# Designing a minibinder for a DUF465 protein

The target was a DUF465 domain-containing protein from Rhodospirillales.

Target sequence: MSSYFDIVASRMKNMLTRISANDADFEDLCERHAALTSDIRRLNPGEDPDQAQRDEQLRKRRAAIEQEMLAIMQANVRV

Starting binder: MKKVEKVKEIAEELIDVVVGDNPKIRRFFRDIVEEAIEKVLEEEEKEEDKKDELKLAIRIVRRIFRVLSFLFGKDAEEDFEKLEEEILELLE

Computed backbone of the complex, before any changes:
Amino acid sequence: MSSYFDIVASRMKNMLTRISANDADFEDLCERHAALTSDIRRLNPGEDPDQAQRDEQLRKRRAAIEQEMLAIMQANVRV
Amino acid sequence: MKKVEKVKEIAEELIDVVVGDNPKIRRFFRDIVEEAIEKVLEEEEKEEDKKDELKLAIRIVRRIFRVLSFLFGKDAEEDFEKLEEEILELLE
Repeated sequence: MSSYFDIVASRMKNMLTRISANDADFEDLCERHAALTSDIRRLNPGEDPDQAQRDEQLRKRRAAIEQEMLAIMQANVRV
Repeated sequence: MKKVEKVKEIAEELIDVVVGDNPKIRRFFRDIVEEAIEKVLEEEEKEEDKKDELKLAIRIVRRIFRVLSFLFGKDAEEDFEKLEEEILELLE
């Protein structure tokens, strides 16, 4: 693998290490995001309107979690 | 598809190196990558032209790195672009 693989991996690893040291909520957000992703994958939104509505609701909730996670990650971008 | 599987292997290796033994964070990044791949496959299925394995693999790489670069911020963007370019060259 290339030297840029190592550089990118190091940048990502350094950020996650800083998050672990500074923010207790990130792992819980990851867990909640995974649970919502699993629920979304079980839906068949093309089959009926109730599942389509549930799909939209779950995706909105997941997007809100993603915004929280992004804010945490952005707070930890700087060295 | 050998090229697409190569892309999946590289993404998995990156996640393994970065995340280590944290299953919650690993699951999150695996879901991000899996969804990027699924989105490209859905788009290709709607189009007539999904015959070219190289084109498909390129779209998947671009999508994965767009999402990862977005998550990790502007300061790392150039390094992500360089890695993306190197992977695209490997697929040739």

Every structure and binding outcome here was computed, with no experimental measurement behind it.

## Helices 1 and 4 and their neighbors

We began with G20P, I32L and D79E, which in this model appeared to leave the binder worse at binding. Pro20 reached target Leu16, but Leu32 only grazed target His33, and the longer Glu79 lacked the salt bridge Asp79 had made with target Arg11. The starting binder remained the parent, the design to beat.

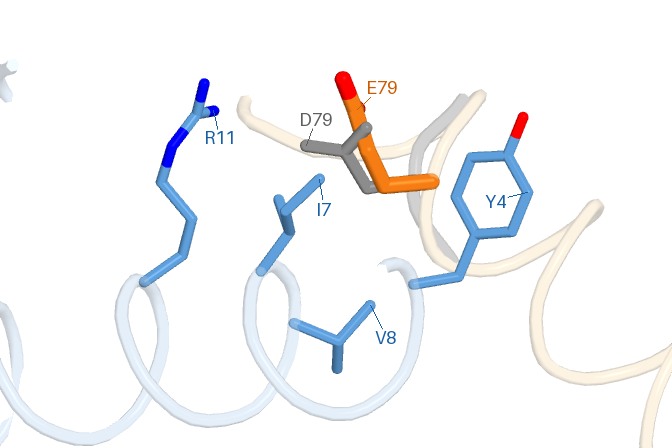
D79E near target Tyr4, Ile7, Val8 and Arg11, with the old side chain gray, the new one orange and the target blue. Throughout, dashed lines are the polar contacts of just the one model drawn; the description keeps to bonds found in a majority of the models.

Against the parent, the I10V, K82M, E86V variant lost heavily on predicted affinity. Val10 remained peripheral, and Met82 still lay against target Tyr4. Valine, however, could not replace Glu86's hydrogen bond to target Ser2, a possible cost.

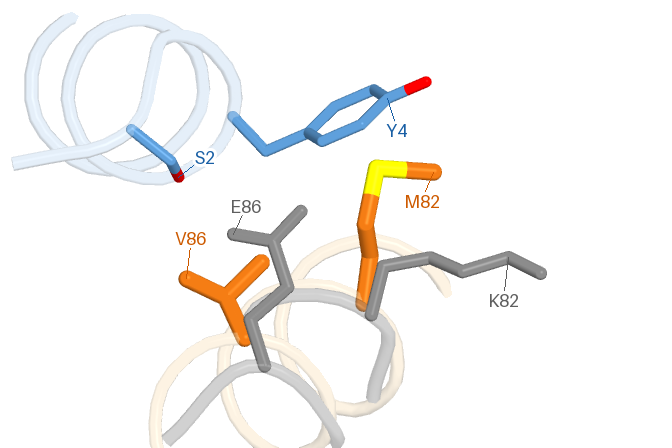
E86V and K82M beside target Ser2 and Tyr4.

L14F, F29R and L71A were predicted to strongly disfavor complex formation. The model found no reliable placement for the binder, so we had no new contacts to read. The original side chains had all made hydrophobic contacts: Leu14 with target Phe5, Val8, Ala9 and Met12, Phe29 with target Leu16, and Leu71 with target Met73.

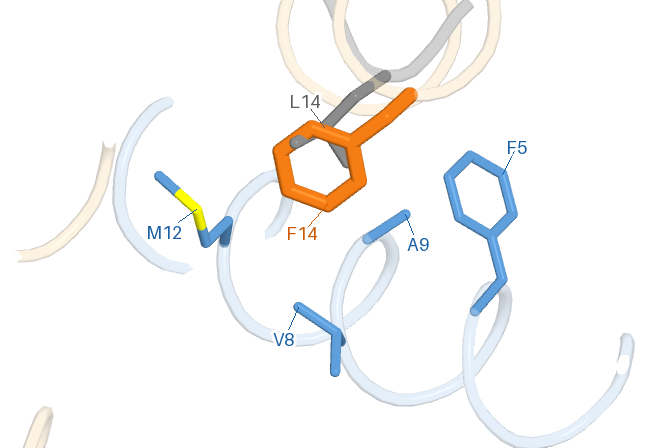
L14F with target Phe5, Val8, Ala9 and Met12.

At a glance, V17I, V18I and K82F seemed to hurt predicted binding badly. Phe82 kept target Tyr4, but Ile17 only brushed target Phe5, and Ile18 lost target Ala9. The binder's Leu14 also lost target Ala9 and Met12, suggesting that the added bulk held helix 1 away.

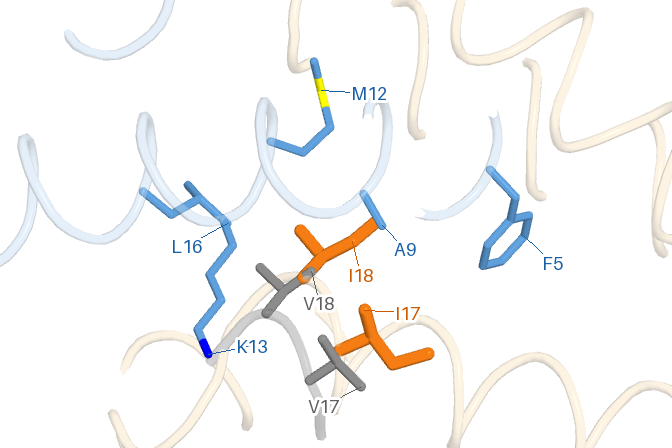
V18I and V17I near target Phe5, Ala9, Met12, Lys13 and Leu16.

The I10Y, K24N, E86D variant, set against the parent, was a much weaker predicted binder. Tyr10 reached target Met1, but neutral Asn24, on helix 2, gave up the salt bridge to target Glu31. The shorter Asp86 still hydrogen-bonded to target Ser2 but no longer rested on target Tyr4.

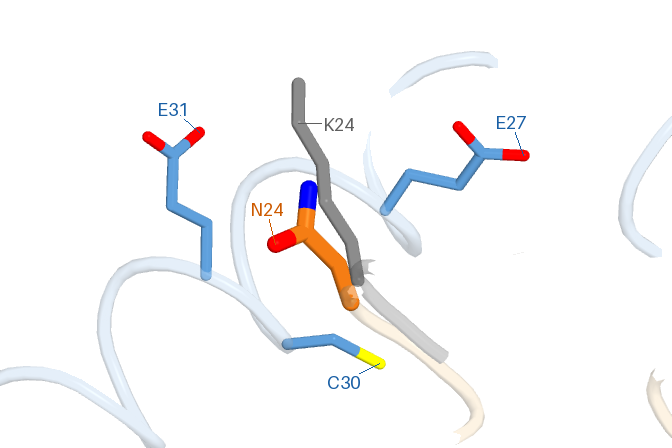
K24N near target Glu27, Cys30 and Glu31.

With V18A, D75E and L83A present, the binder's predicted hold tightened. Ala18 kept target Met12, Ala83 kept target Tyr4 and Val8, and Glu75 traded packing on target Val77 for glancing contacts. Meanwhile, binder Ile10 gained target Phe5, and binder Phe29 gained target Met12. Perhaps the smaller side chains let the helices settle better, though no substitution was tested alone. This design became the parent.

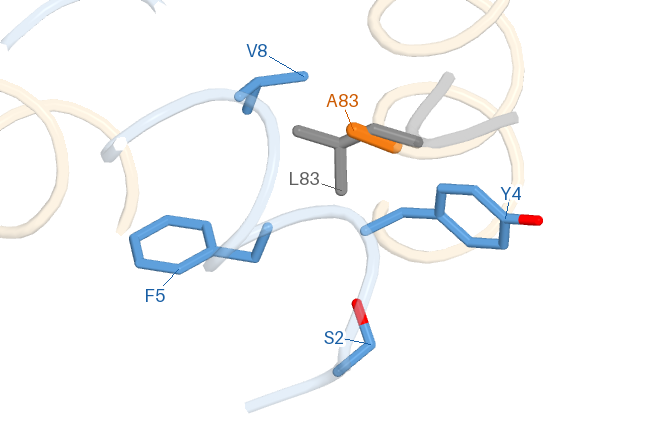
L83A beside target Ser2, Tyr4, Phe5 and Val8.

In this model, V17E, N22L and F80A appeared to leave the binder far worse at binding. Glu17 put a charge against nonpolar target Ala9, Leu22 forfeited the hydrogen bond to target Glu27, and Ala80 fell short of target Val8 and Met12. Any of these could have contributed.

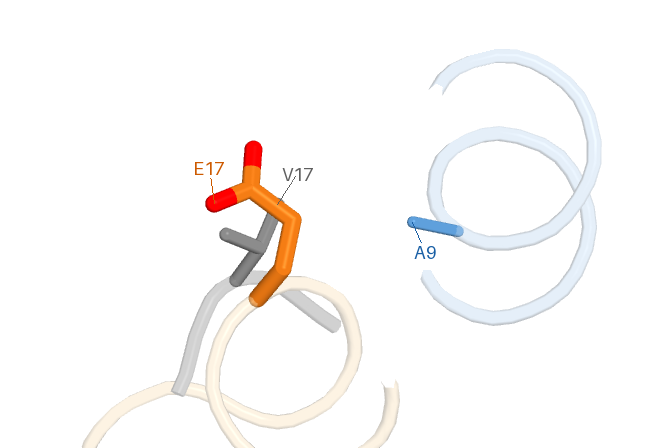
V17E beside target Ala9.

Against the parent, the V17L, G20P, D79E variant roughly tied on predicted affinity. Leu17 moved from target Ala9 to Phe5, and this time Glu79 kept the bridge to target Arg11. Pro20 and its neighbor Val19 met target Leu16, while Ala18 formed a backbone hydrogen bond with target Lys13. Contacts lost along helix 2 may have offset those gains, and the parent stayed.

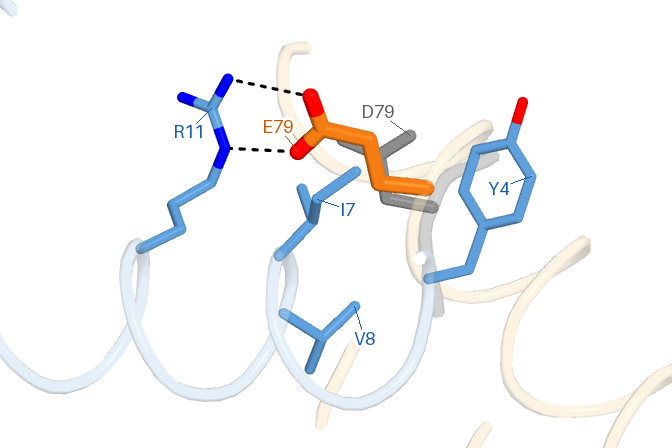
D79E with target Tyr4, Ile7, Val8 and Arg11.

## Helices 2 and 3 and adjoining positions

F28Y, E38Q and E86V were predicted to disfavor complex formation. Like the phenylalanine, Tyr28 sat against target Cys30, His33 and Met69. The visible losses were polar: Gln38 dropped the salt bridge to target Arg41, and Val86 dropped the hydrogen bonds to target Ser2 and the Tyr4 backbone.

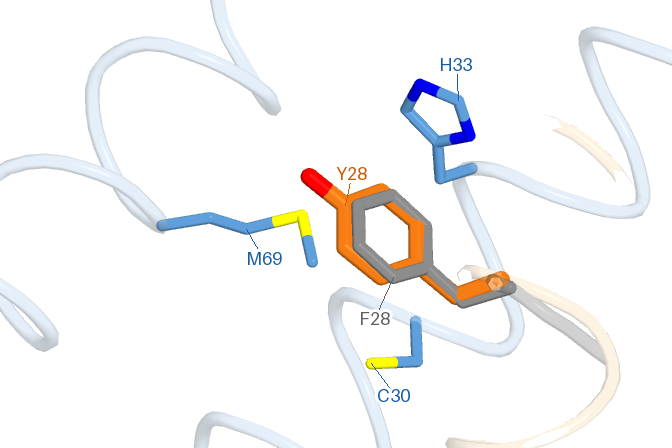
F28Y against target Cys30, His33 and Met69.

A first look at L14V, A18V and F72D suggested much poorer predicted binding. Val18 regained target Ala9, but the shorter Val14 retained only target Phe5. Phe72 had nestled among target Met12, Met15 and Met73, whereas Asp72 reached only Met12. A carboxylate probably suited that oily patch poorly.

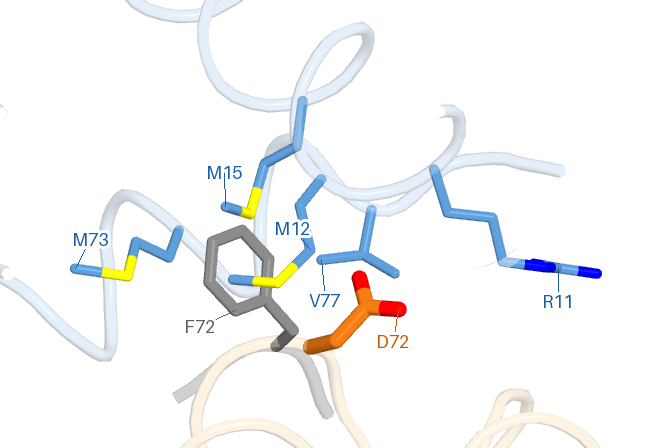
F72D among target Arg11, Met12, Met15, Met73 and Val77.

The D31N, E35D, F70K variant was a weaker predicted binder than the parent. Neutral Asn31 lost its bridge to target Arg41, and the shorter Asp35 paired with that arginine instead of target Arg62. Lys70 hardly met target Leu70, where the phenylalanine had packed. Both charge pairing and hydrophobic contact may have suffered.

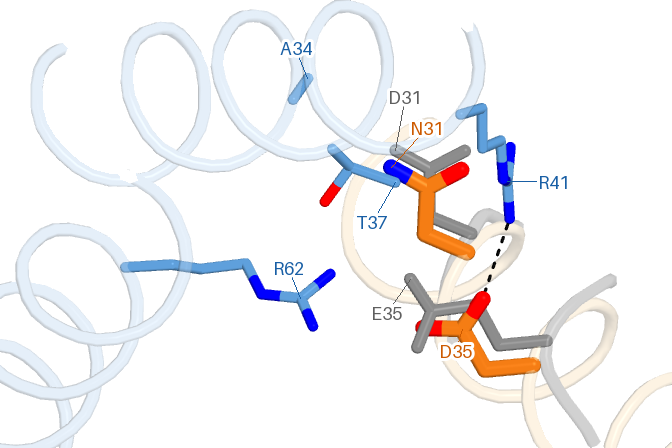
D31N and E35D near target Ala34, Thr37, Arg41 and Arg62.

Once N22A, F72R and A83T were present, the predicted hold loosened sharply. Ala22 could not hydrogen-bond to target Glu27, and Thr83 lost target Val8. Arg72 left the target's methionines and lay near target Arg11, positive against positive. With either charge at binder position 72, then, the design fared badly, plausibly for want of a large nonpolar group.

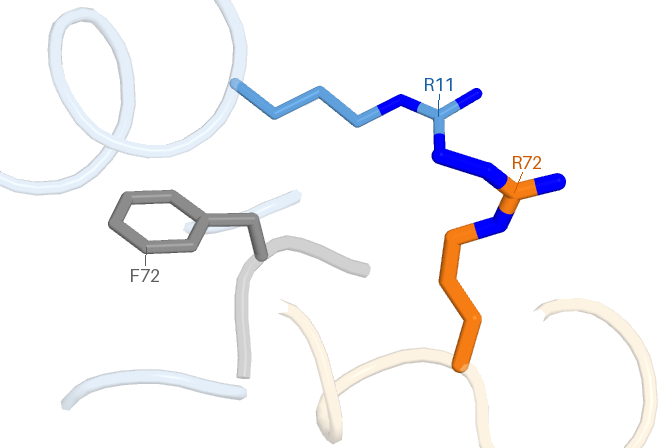
F72R near target Arg11, with the old binder overlaid on the new pose.

## Helix 4 and the loops

In this model, I15V, N22L and F80L appeared to make binding far worse. Binder position 15 had no steady target contact before or after, and Leu80 kept target Val8 but lost Met12. Leu22 again lacked the hydrogen bond to target Glu27, a loss shared by every design that replaced Asn22.

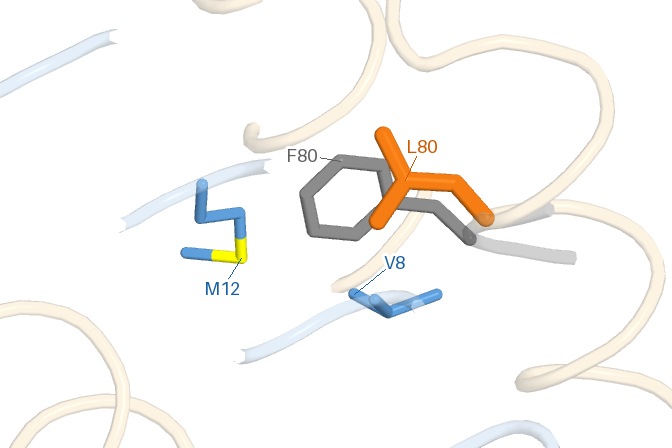
F80L beside target Val8 and Met12.

Against the parent, the G20P, A76I, F80A variant won on predicted affinity. Pro20 and Val19 again met target Leu16, and Ala18's backbone bond to target Lys13 reappeared. Ile76 and Ala80 touched the target only lightly, so their contacts did not explain the gain. Glu75, however, now formed a salt bridge with target Arg18 and a hydrogen bond to the target Arg78 backbone.

G20P and F80A had each appeared in unsuccessful designs, so their value may have depended on the accompanying substitutions. This design became the parent.

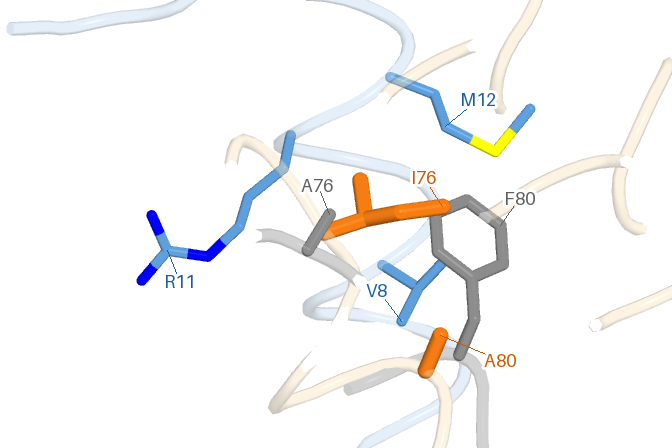
A76I and F80A near target Val8, Arg11 and Met12.

F70R, E75W and E86K were predicted to strongly disfavor complex formation. Trp75 still lay against target Arg11 and Met15 but could not form the bridge to target Arg18. Arg70 scarcely reached target Leu70, and the charge-reversed Lys86 lost target Tyr4.

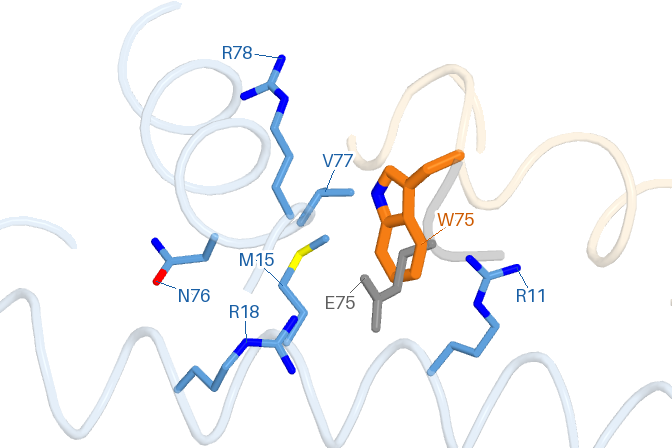
E75W among target Arg11, Met15, Arg18, Asn76, Val77 and Arg78.

On a quick reading, I25V, D31S and E75H seemed to hurt predicted binding. Val25 kept target Cys30 but lost Phe26, while Ser31 and His75 gave up the bridges to target Arg41 and Arg18, respectively. Removing acids from beside these arginines probably contributed.

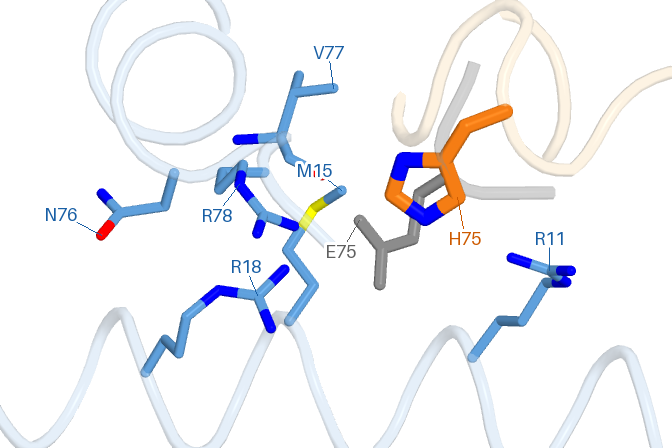
E75H among target Arg11, Met15, Arg18, Asn76, Val77 and Arg78.

## The interface as a whole

The best design carried V18A, G20P, D75E, A76I, F80A and L83A. It was predicted to bind far better than the starting binder, with a confidently modelled interface.

Its sequence: MKKVEKVKEIAEELIDVAVPDNPKIRRFFRDIVEEAIEKVLEEEEKEEDKKDELKLAIRIVRRIFRVLSFLFGKEIEEDAEKAEEEILELLE

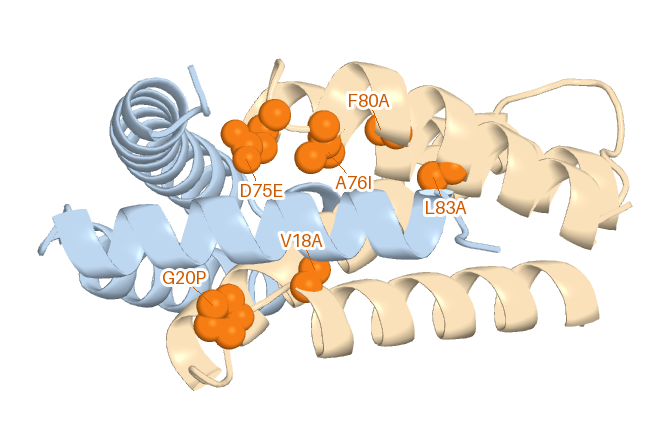
The final complex, with the target pale blue, the binder pale orange and side chains that differ from the start as orange spheres.

Because substitutions always came in groups, the lessons for single positions are inferences. The predictions favored a hydrophobic center: binder Leu14 on target Phe5, Ala9 and Met12, and binder Phe72 on target Met12, Met15, Leu16 and Met73. Binder Ile25, Phe28, Phe29, Phe70 and Leu71 extended that surface. The favored combinations also had alanines at binder positions 18, 80 and 83, isoleucine at 76, and proline at 20 against target Leu16.

Around that center, the predictions favored complementary polar groups. Binder acids at 31, 34 and 38 faced target Arg41, while those at 35, 75 and 79 faced target Arg62, Arg18 and Arg11, respectively. Binder Asn22 and Lys24 answered target Glu27, with Lys24 also reaching Glu31, and binder Glu86 held the backbone of target Tyr4.

The changes to avoid, on these predictions, were charges at binder positions 70 and 72, resizing Leu14, adding bulk at 18, and removing the polar partners at the rim.